Q: The target is the bacterial enzyme RsmD, the 16S rRNA (guanine(966)-N(2))-methyltransferase, and the binder is a 63-residue miniprotein. How does the starting design sit on it?
Target sequence: MRIIGGLARGINLKSPPAGDGIKPTMDRVRESVFNTLEPLMGATVVDLFACTGALGLEAASRQADRVAWFEHKRSLCKVIDENIRRVSKSMGDAMPENKLYPADVLMAPKLLSHWTPDIIFADPPYNPNDQQKGSIDLLSDDGIHDWAGDALMIMEQSKRNPLHPNCMGLWKVVRQKVYGNQLVYYLRAN
Starting design: MTDAERLAELTREGEAAAEEADPEAVRRLKELMRDLPGYKRPQRAIFRLFIRRRVPEGRGNFR

Backbone model:
Amino acid sequence: MRIIGGLARGINLKSPPAGDGIKPTMDRVRESVFNTLEPLMGATVVDLFACTGALGLEAASRQADRVAWFEHKRSLCKVIDENIRRVSKSMGDAMPENKLYPADVLMAPKLLSHWTPDIIFADPPYNPNDQQKGSIDLLSDDGIHDWAGDALMIMEQSKRNPLHPNCMGLWKVVRQKVYGNQLVYYLRAN
Amino acid sequence: MTDAERLAELTREGEAAAEEADPEAVRRLKELMRDLPGYKRPQRAIFRLFIRRRVPEGRGNFR
């Protein structure tokens, strides 16, 4: 996987350890999303469920103002740290203010209370187990809703696991796009 | 033109371009934003206008 556009275009990102079962967002999905979002200068971007950090790093490469990542899994945090270092080396002084939070995504309103997000990426596990947070947990959380304010949330889901109607009590879908077996939802808080 | 006057002019032009949000306005916005390096408050304000127009909350009932 590589950075698609911006100042760090072409930088190769470290993949997750084999056997983690998590696949990164497809290149065509990233390209389409970022074509919608550009220009990103001025944007505060938060990458929830960051995995390899690719979405937040793409935003940084396209000159977002500041970027944060949330990832609970320690092995993935190490991958994100390496990828931040690779992109930072390429961008030098152009690398924006950034921070990785090795924490549960629901801690974002507390840990980033001083940031008003503009763009929130969320790629939760499609079938969360009892120890994982999924789309329902994120979209039903009052803290996330109040912290997000006017932010645009971009959430990837599978066609087999579309957003549950009850998740839309606090959030509304304002755009959606289909890419093969994947759905990308653009959401705003009610 | 002073730096303050230049900044004010670029900010007004950027906000106008952000509100239009069509493909030509996006190209113009990219050019204008390059001229605002280090002026984070105007950049943040312009981005918020742009993204609201690019991906609106939804059309209310208008009469």

A: Two binder helices do most of the work. On helix 3, F47 and F50 cover the target's loop around P39, I51 sits on L37, I119 and L152, and V55 rests on L152 and Y186. R44 and K40 both pair with the target's D65, while R52 pairs with D150 and R54 reaches T36. On helix 2, L29 touches P39, K30 pairs with E38, and M33 meets M41. All of this, poses and outcomes alike, comes from computer-predicted structures scored at the binding interface; none of it is measured. Whether any of these designs really binds is unknown.

Q: Start with the middle of helix 3. What does I51Q do?

A: It is predicted to weaken binding by a large margin, so the starting design remains the running best. I51 packs on the target's L37, I119 and L152, and its backbone hydrogen-bonds to R188. With Q51 the model finds no placement it trusts. A likely reason is that glutamine puts a polar group where the neighbours are mostly greasy.

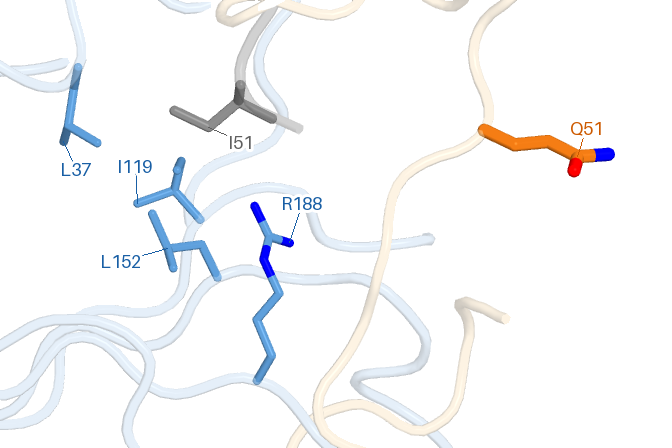
Close-up of I51Q laid onto the earlier design's pose, with the old side chain gray, the new one orange, and target residues L37, I119, L152 and R188 blue. Throughout, dashed lines are the polar contacts of just the one model drawn; the text counts only contacts that most of the models share.

Q: Q43 is two turns earlier on the same helix, against the target's M41. What about Q43W?

A: This change is predicted to impair binding, and the running best stays put. Q43 lies on M41, and once tryptophan replaces it the predicted pose is no longer dependable. Tryptophan is much larger than glutamine, so crowding is a plausible cause, though the contacts don't prove it.

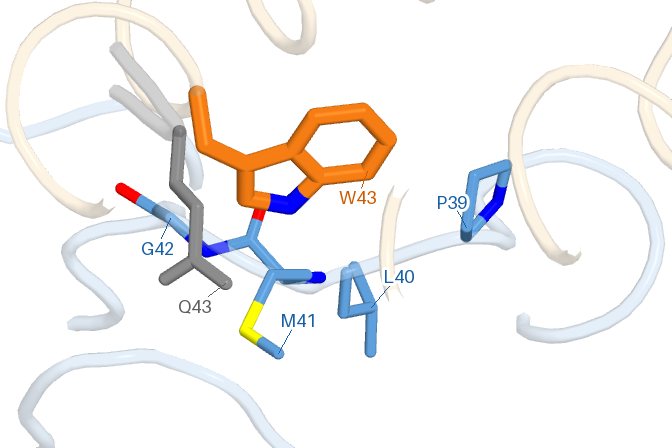
Close-up of Q43W, with target residues P39, L40, M41 and G42.

Q: Helix 2 also touches M41, through M33. How does M33H fare?

A: Binding is predicted to diminish, and the design is not carried forward. M33 offers M41 a long, greasy side chain. Histidine is more polar, which may suit that neighbour less well, and the model loses confidence in how the binder docks.

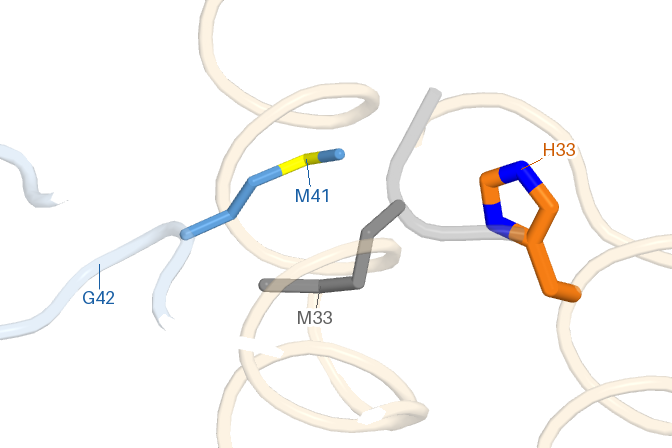
Close-up of M33H laid onto the earlier design's pose, with target residues M41 and G42.

Q: F47 has the widest reach of any binder residue here. What happens with F47I?

A: The change is predicted to weaken binding, so F47 stays. The phenylalanine touches P39, L40, G42, A43, D118 and I119 of the target. Isoleucine is also greasy but has no aromatic ring, and it probably cannot cover as much of that surface. No reliable pose comes out.

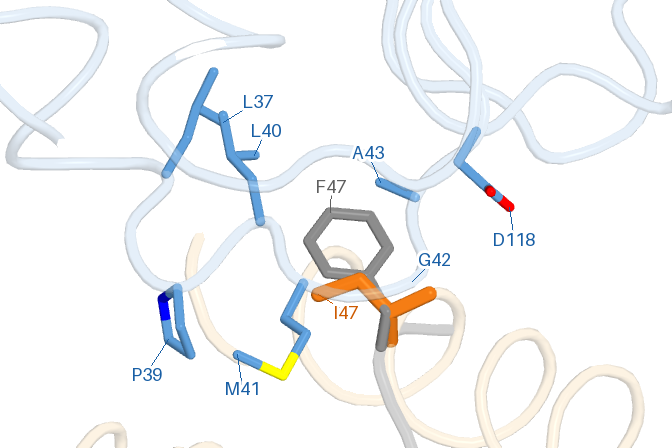
Close-up of F47I, with target residues L37, P39, L40, M41, G42, A43 and D118.

Q: K40R keeps the positive charge near the target's D65. Does the swap matter?

A: It does: binding is predicted to be impaired, and the running best keeps its lysine. K40 packs on D65 and forms a salt bridge with it. Arginine could in principle pair with the same acid, yet the placement becomes uncertain. Charge alone cannot explain that, and the contacts offer no clear reason.

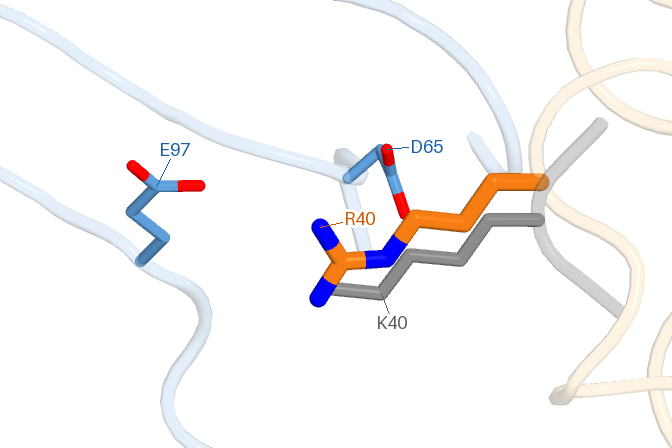
Close-up of K40R, with target residues D65 and E97.

Q: Back to position 33, this time with an acid: M33D?

A: It is predicted to diminish binding strongly, and the running best is unchanged. The contact at stake is again the one between M33 and the target's M41. Aspartate is short and charged, so it probably makes a poor partner for a greasy methionine. The model does not settle on a pose.

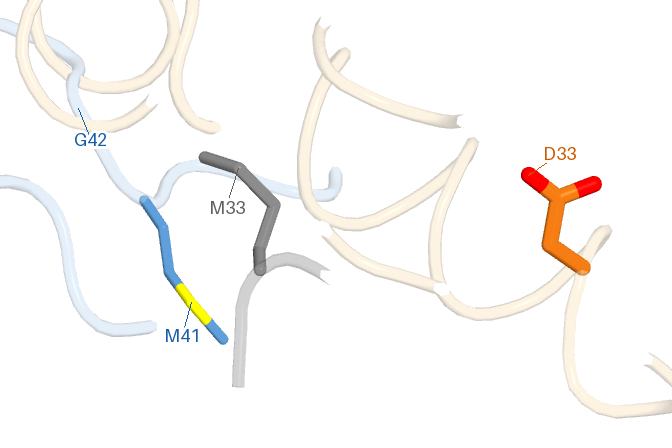
Close-up of M33D laid onto the earlier design's pose, with target residues M41 and G42.

Q: I51V is a much gentler change than I51Q. What does it do?

A: Even so, it is predicted to weaken binding by a wide margin, and I51 remains. Valine is greasy too, but one carbon smaller. The pose falls apart in the prediction, which suggests that the spot by L37, I119 and L152 needs isoleucine's full size as well as its greasy character.

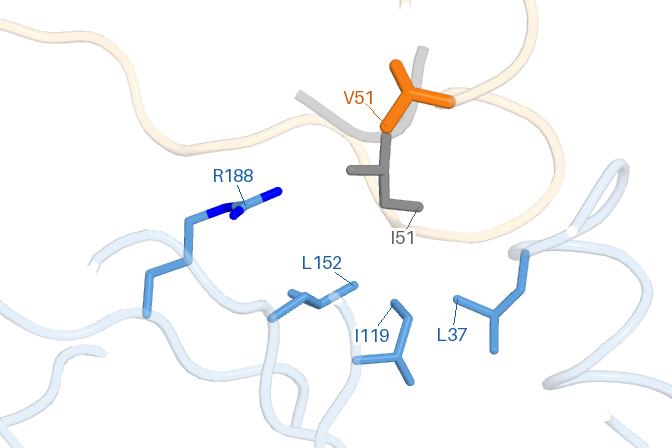
Close-up of I51V laid onto the earlier design's pose, with target residues L37, I119, L152 and R188.

Q: On helix 2, L29 rests on the target's P39. What about L29A?

A: Binding is predicted to be heavily impaired, so the change is dropped. Alanine keeps only a stub of the leucine side chain, and probably leaves P39 poorly covered. The predicted docking is no longer trustworthy.

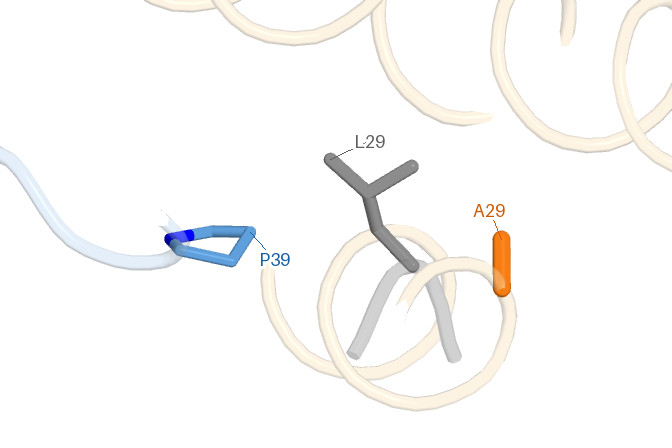
Close-up of L29A laid onto the earlier design's pose, with target residue P39.

Q: F50 is the other phenylalanine on helix 3. How does F50N do?

A: A large loss of binding is predicted, and the running best holds. F50 packs on L37, E38 and P39 of the target. Asparagine is smaller, polar and has no ring, so it likely gives up most of that greasy contact. No convincing pose remains.

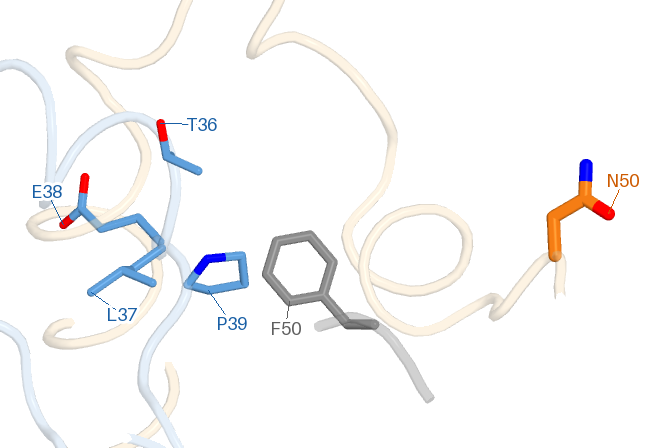
Close-up of F50N laid onto the earlier design's pose, with target residues T36, L37, E38 and P39.

Q: R44 has the target's D65 on one side and R66 on the other. What does R44L do?

A: It is predicted to weaken binding greatly, and R44 is kept. The arginine forms a salt bridge with D65 and packs on G42, although it also sits near the like charge of R66. Leucine would relieve that repulsion but cannot pair with D65, and the lost pairing may well matter more. The model gives no firm placement.

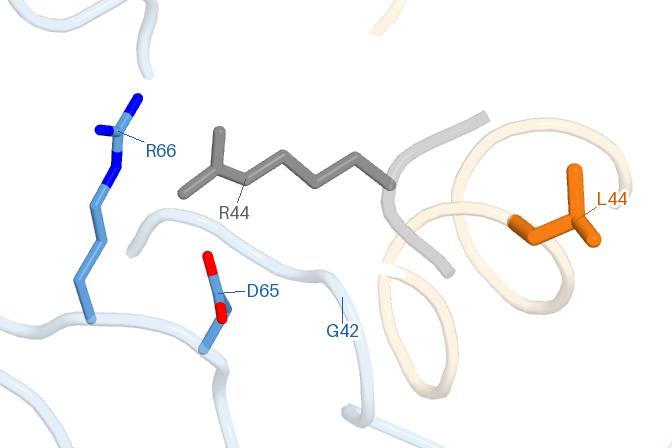
Close-up of R44L laid onto the earlier design's pose, with target residues G42, D65 and R66.

Q: Near the end of helix 3, what about V55D?

A: Binding is predicted to diminish sharply, so V55 stays in the running best. Valine lies on L152 and Y186, and its backbone hydrogen-bonds to R188. Aspartate brings a charge to a place where the side chain meets mainly greasy surface, a likely mismatch even with arginines nearby. The pose is lost.

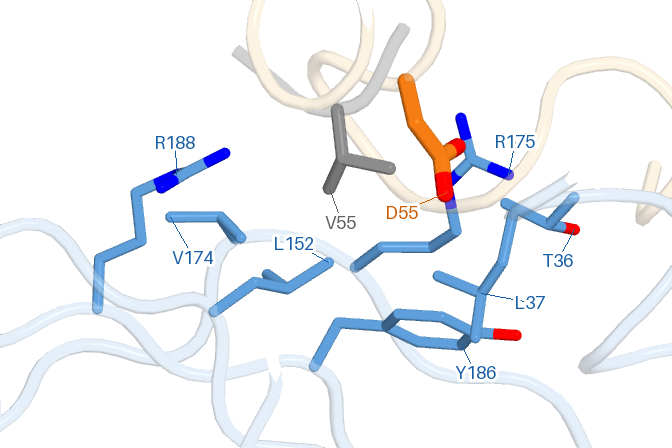
Close-up of V55D laid onto the earlier design's pose, with target residues T36, L37, L152, V174, R175, Y186 and R188.

Q: R54 packs on the target's T36 and hydrogen-bonds to its backbone. What does R54T do?

A: It is predicted to boost binding by a large margin, and it becomes the running best. That is not obvious from position 54, where T54 only grazes T36 and the hydrogen bond is gone. The other changes are on helix 2: V26 and R27 now pack on P39 in place of L29, and K30 leaves E38 and P39 to hydrogen-bond to the backbone of M41. This shift may contribute, but the contacts don't fully account for so large a gain.

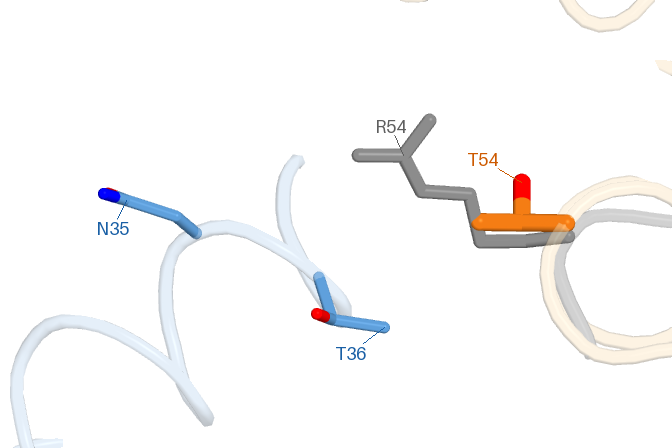
Close-up of R54T, with target residues N35 and T36.

Q: In this new running best, L29 has no steady contact with the target. Does L29A matter now?

A: Yes, binding is again predicted to be impaired by a large margin, and the change is not kept. With no target contact to lose, the interface does not explain the result. Leucine may be helping to hold the binder itself together, but that is only a guess. The pose is again unreliable.

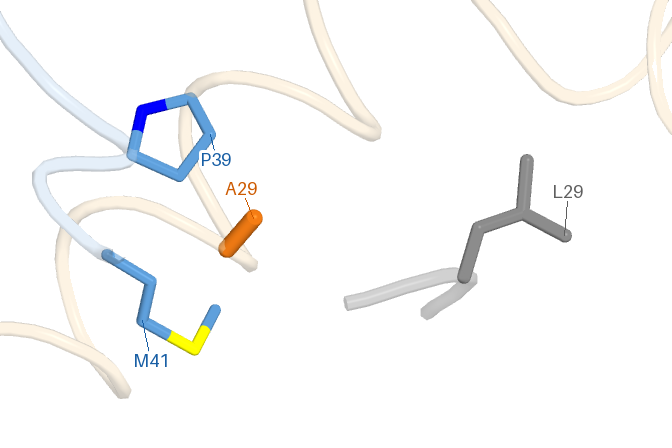
Close-up of L29A laid onto the earlier design's pose, with target residues P39 and M41.

Q: And F47L, another ring-free replacement at position 47?

A: It is predicted to weaken binding substantially, so the phenylalanine remains. F47 still touches P39, L40, G42, A43, D118 and I119. Leucine, like isoleucine before it, is greasy but lacks the flat ring, and the model cannot place the binder with confidence. Both results fit a site that favors an aromatic side chain.

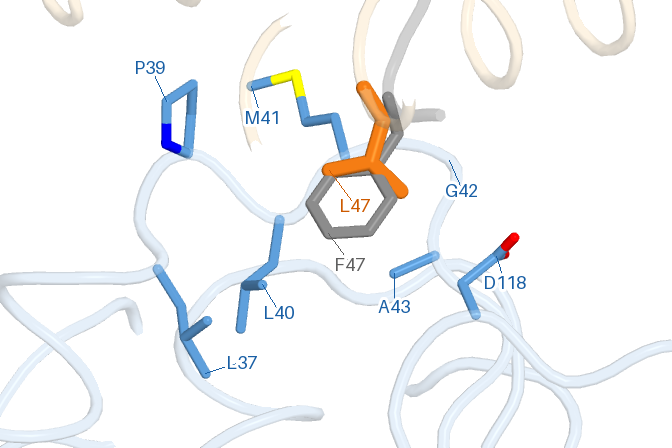
Close-up of F47L, with target residues L37, P39, L40, M41, G42, A43 and D118.

Q: Position 54 now holds a threonine that hardly meets T36. What about T54Y?

A: A large drop in binding is predicted, and T54 stays. Tyrosine could offer more surface, but no dependable pose results. Its bulky ring may fit badly here. Size cannot be the whole story, since the starting design held a long arginine at this position.

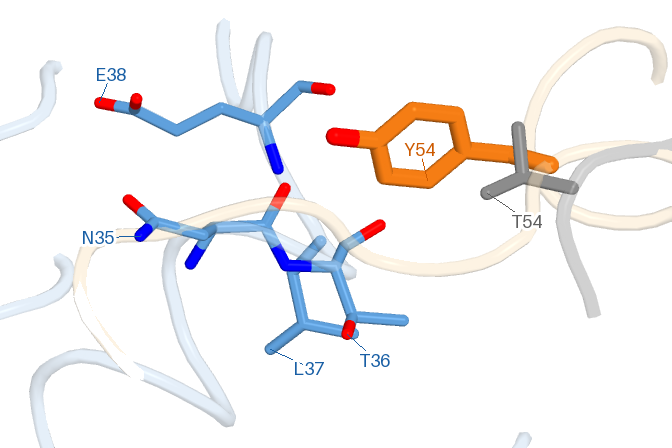
Close-up of T54Y laid onto the earlier design's pose, with target residues N35, T36, L37 and E38.

Q: V55I adds a single carbon beside L152 and Y186. What is its effect?

A: It is predicted to diminish binding by a wide margin, and the running best keeps valine. Isoleucine is just as greasy, so polarity is not the issue as it may be with aspartate. The extra bulk probably does not fit, and confidence in the pose disappears.

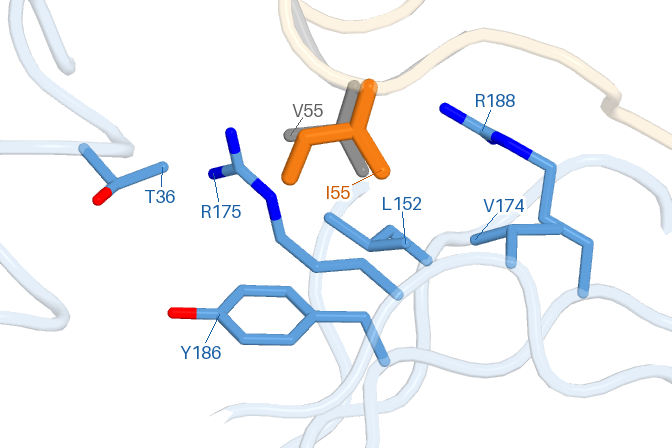
Close-up of V55I, with target residues T36, L152, V174, R175, Y186 and R188.

Q: K30 now packs on M41 and hydrogen-bonds to its backbone. What does K30F do?

A: It is predicted to strengthen binding, and it is carried forward as the new running best. F30 gives up the hydrogen bond but packs on both P39 and M41, where a greasy ring is a natural match. Elsewhere, Q43 gains contact with M41 and G42, and I51 with I119.

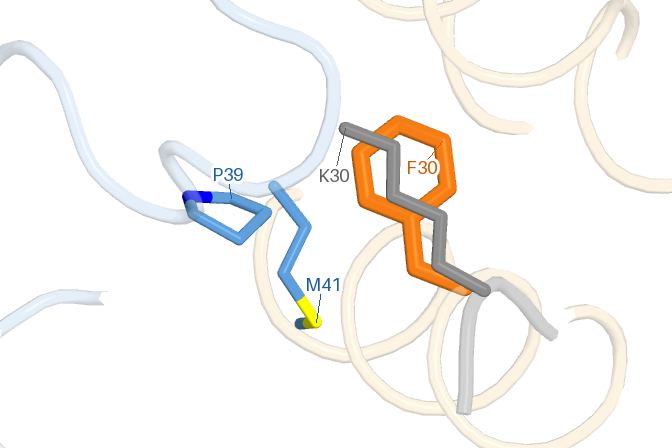
Close-up of K30F, with target residues P39 and M41.

Q: P56 only brushes the target's V174 and R188. How does P56D turn out?

A: Binding is predicted to improve, and this design takes over as the running best. D56 forms a salt bridge with R188, and its backbone hydrogen-bonds to R175. An acid beside basic residues is a sensible pairing. R44 also moves from D65 to D118 and the backbone of T116, while K40 loses its salt bridge with D65 and E31 its contact with M41.

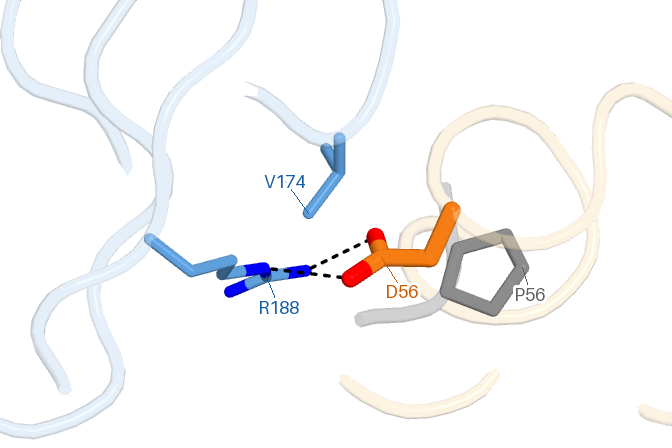
Close-up of P56D, with target residues V174 and R188.

Q: Which design is the overall best?

A: The one carrying R54T + K30F + P56D, each tested on top of those before it. Its predicted binding is far better than the starting design's, and its modelled interface is confident.
Final design: MTDAERLAELTREGEAAAEEADPEAVRRLFELMRDLPGYKRPQRAIFRLFIRRTVDEGRGNFR

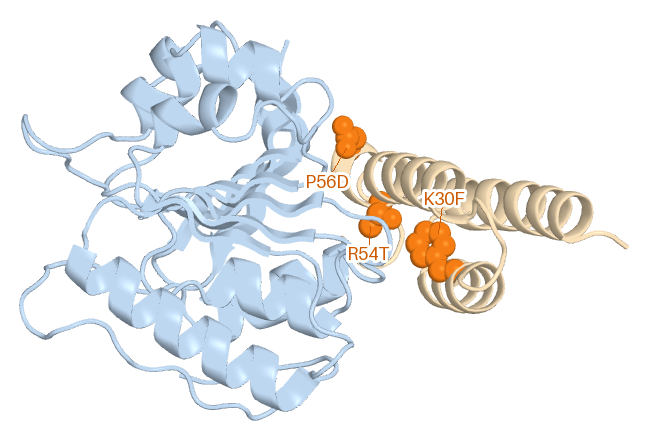
The whole final complex, with the target pale blue, the binder pale orange, and the side chains that differ from the start shown as orange spheres.

Q: So what does this target want from a binder?

A: The predictions favor a greasy core on helix 3, closely matched in size. Position 47 wants phenylalanine, since isoleucine and leucine both fall short. Position 50 also holds phenylalanine, and a small polar asparagine fails there. Position 51 wants isoleucine, not the smaller valine or polar glutamine, and position 55 wants valine, not the larger isoleucine or charged aspartate.

On helix 2, an aromatic residue at 30 suits P39 and M41. Leucine at 29 should stay, though its contacts don't fully show why. Methionine at 33 is favored over histidine or aspartate, but it was tested only in the starting design and has no listed contact in the final one.

Around this core, charges should face their opposites. Arginine at 44 can pair with D65 or D118, and leucine there is predicted to be costly. In the final model R48 also pairs with D118 and R52 with D150, while aspartate at 56 answers R188. Lysine at 40 did better than arginine in the starting design, for reasons that remain unclear.

At 54, threonine is preferred to arginine or tyrosine, so more contact is not always better. At 43, glutamine is preferred to a bulky tryptophan. The things to avoid are polar or charged groups in the greasy core, lost rings at 47 and 50, and even one-carbon size changes at 51 and 55.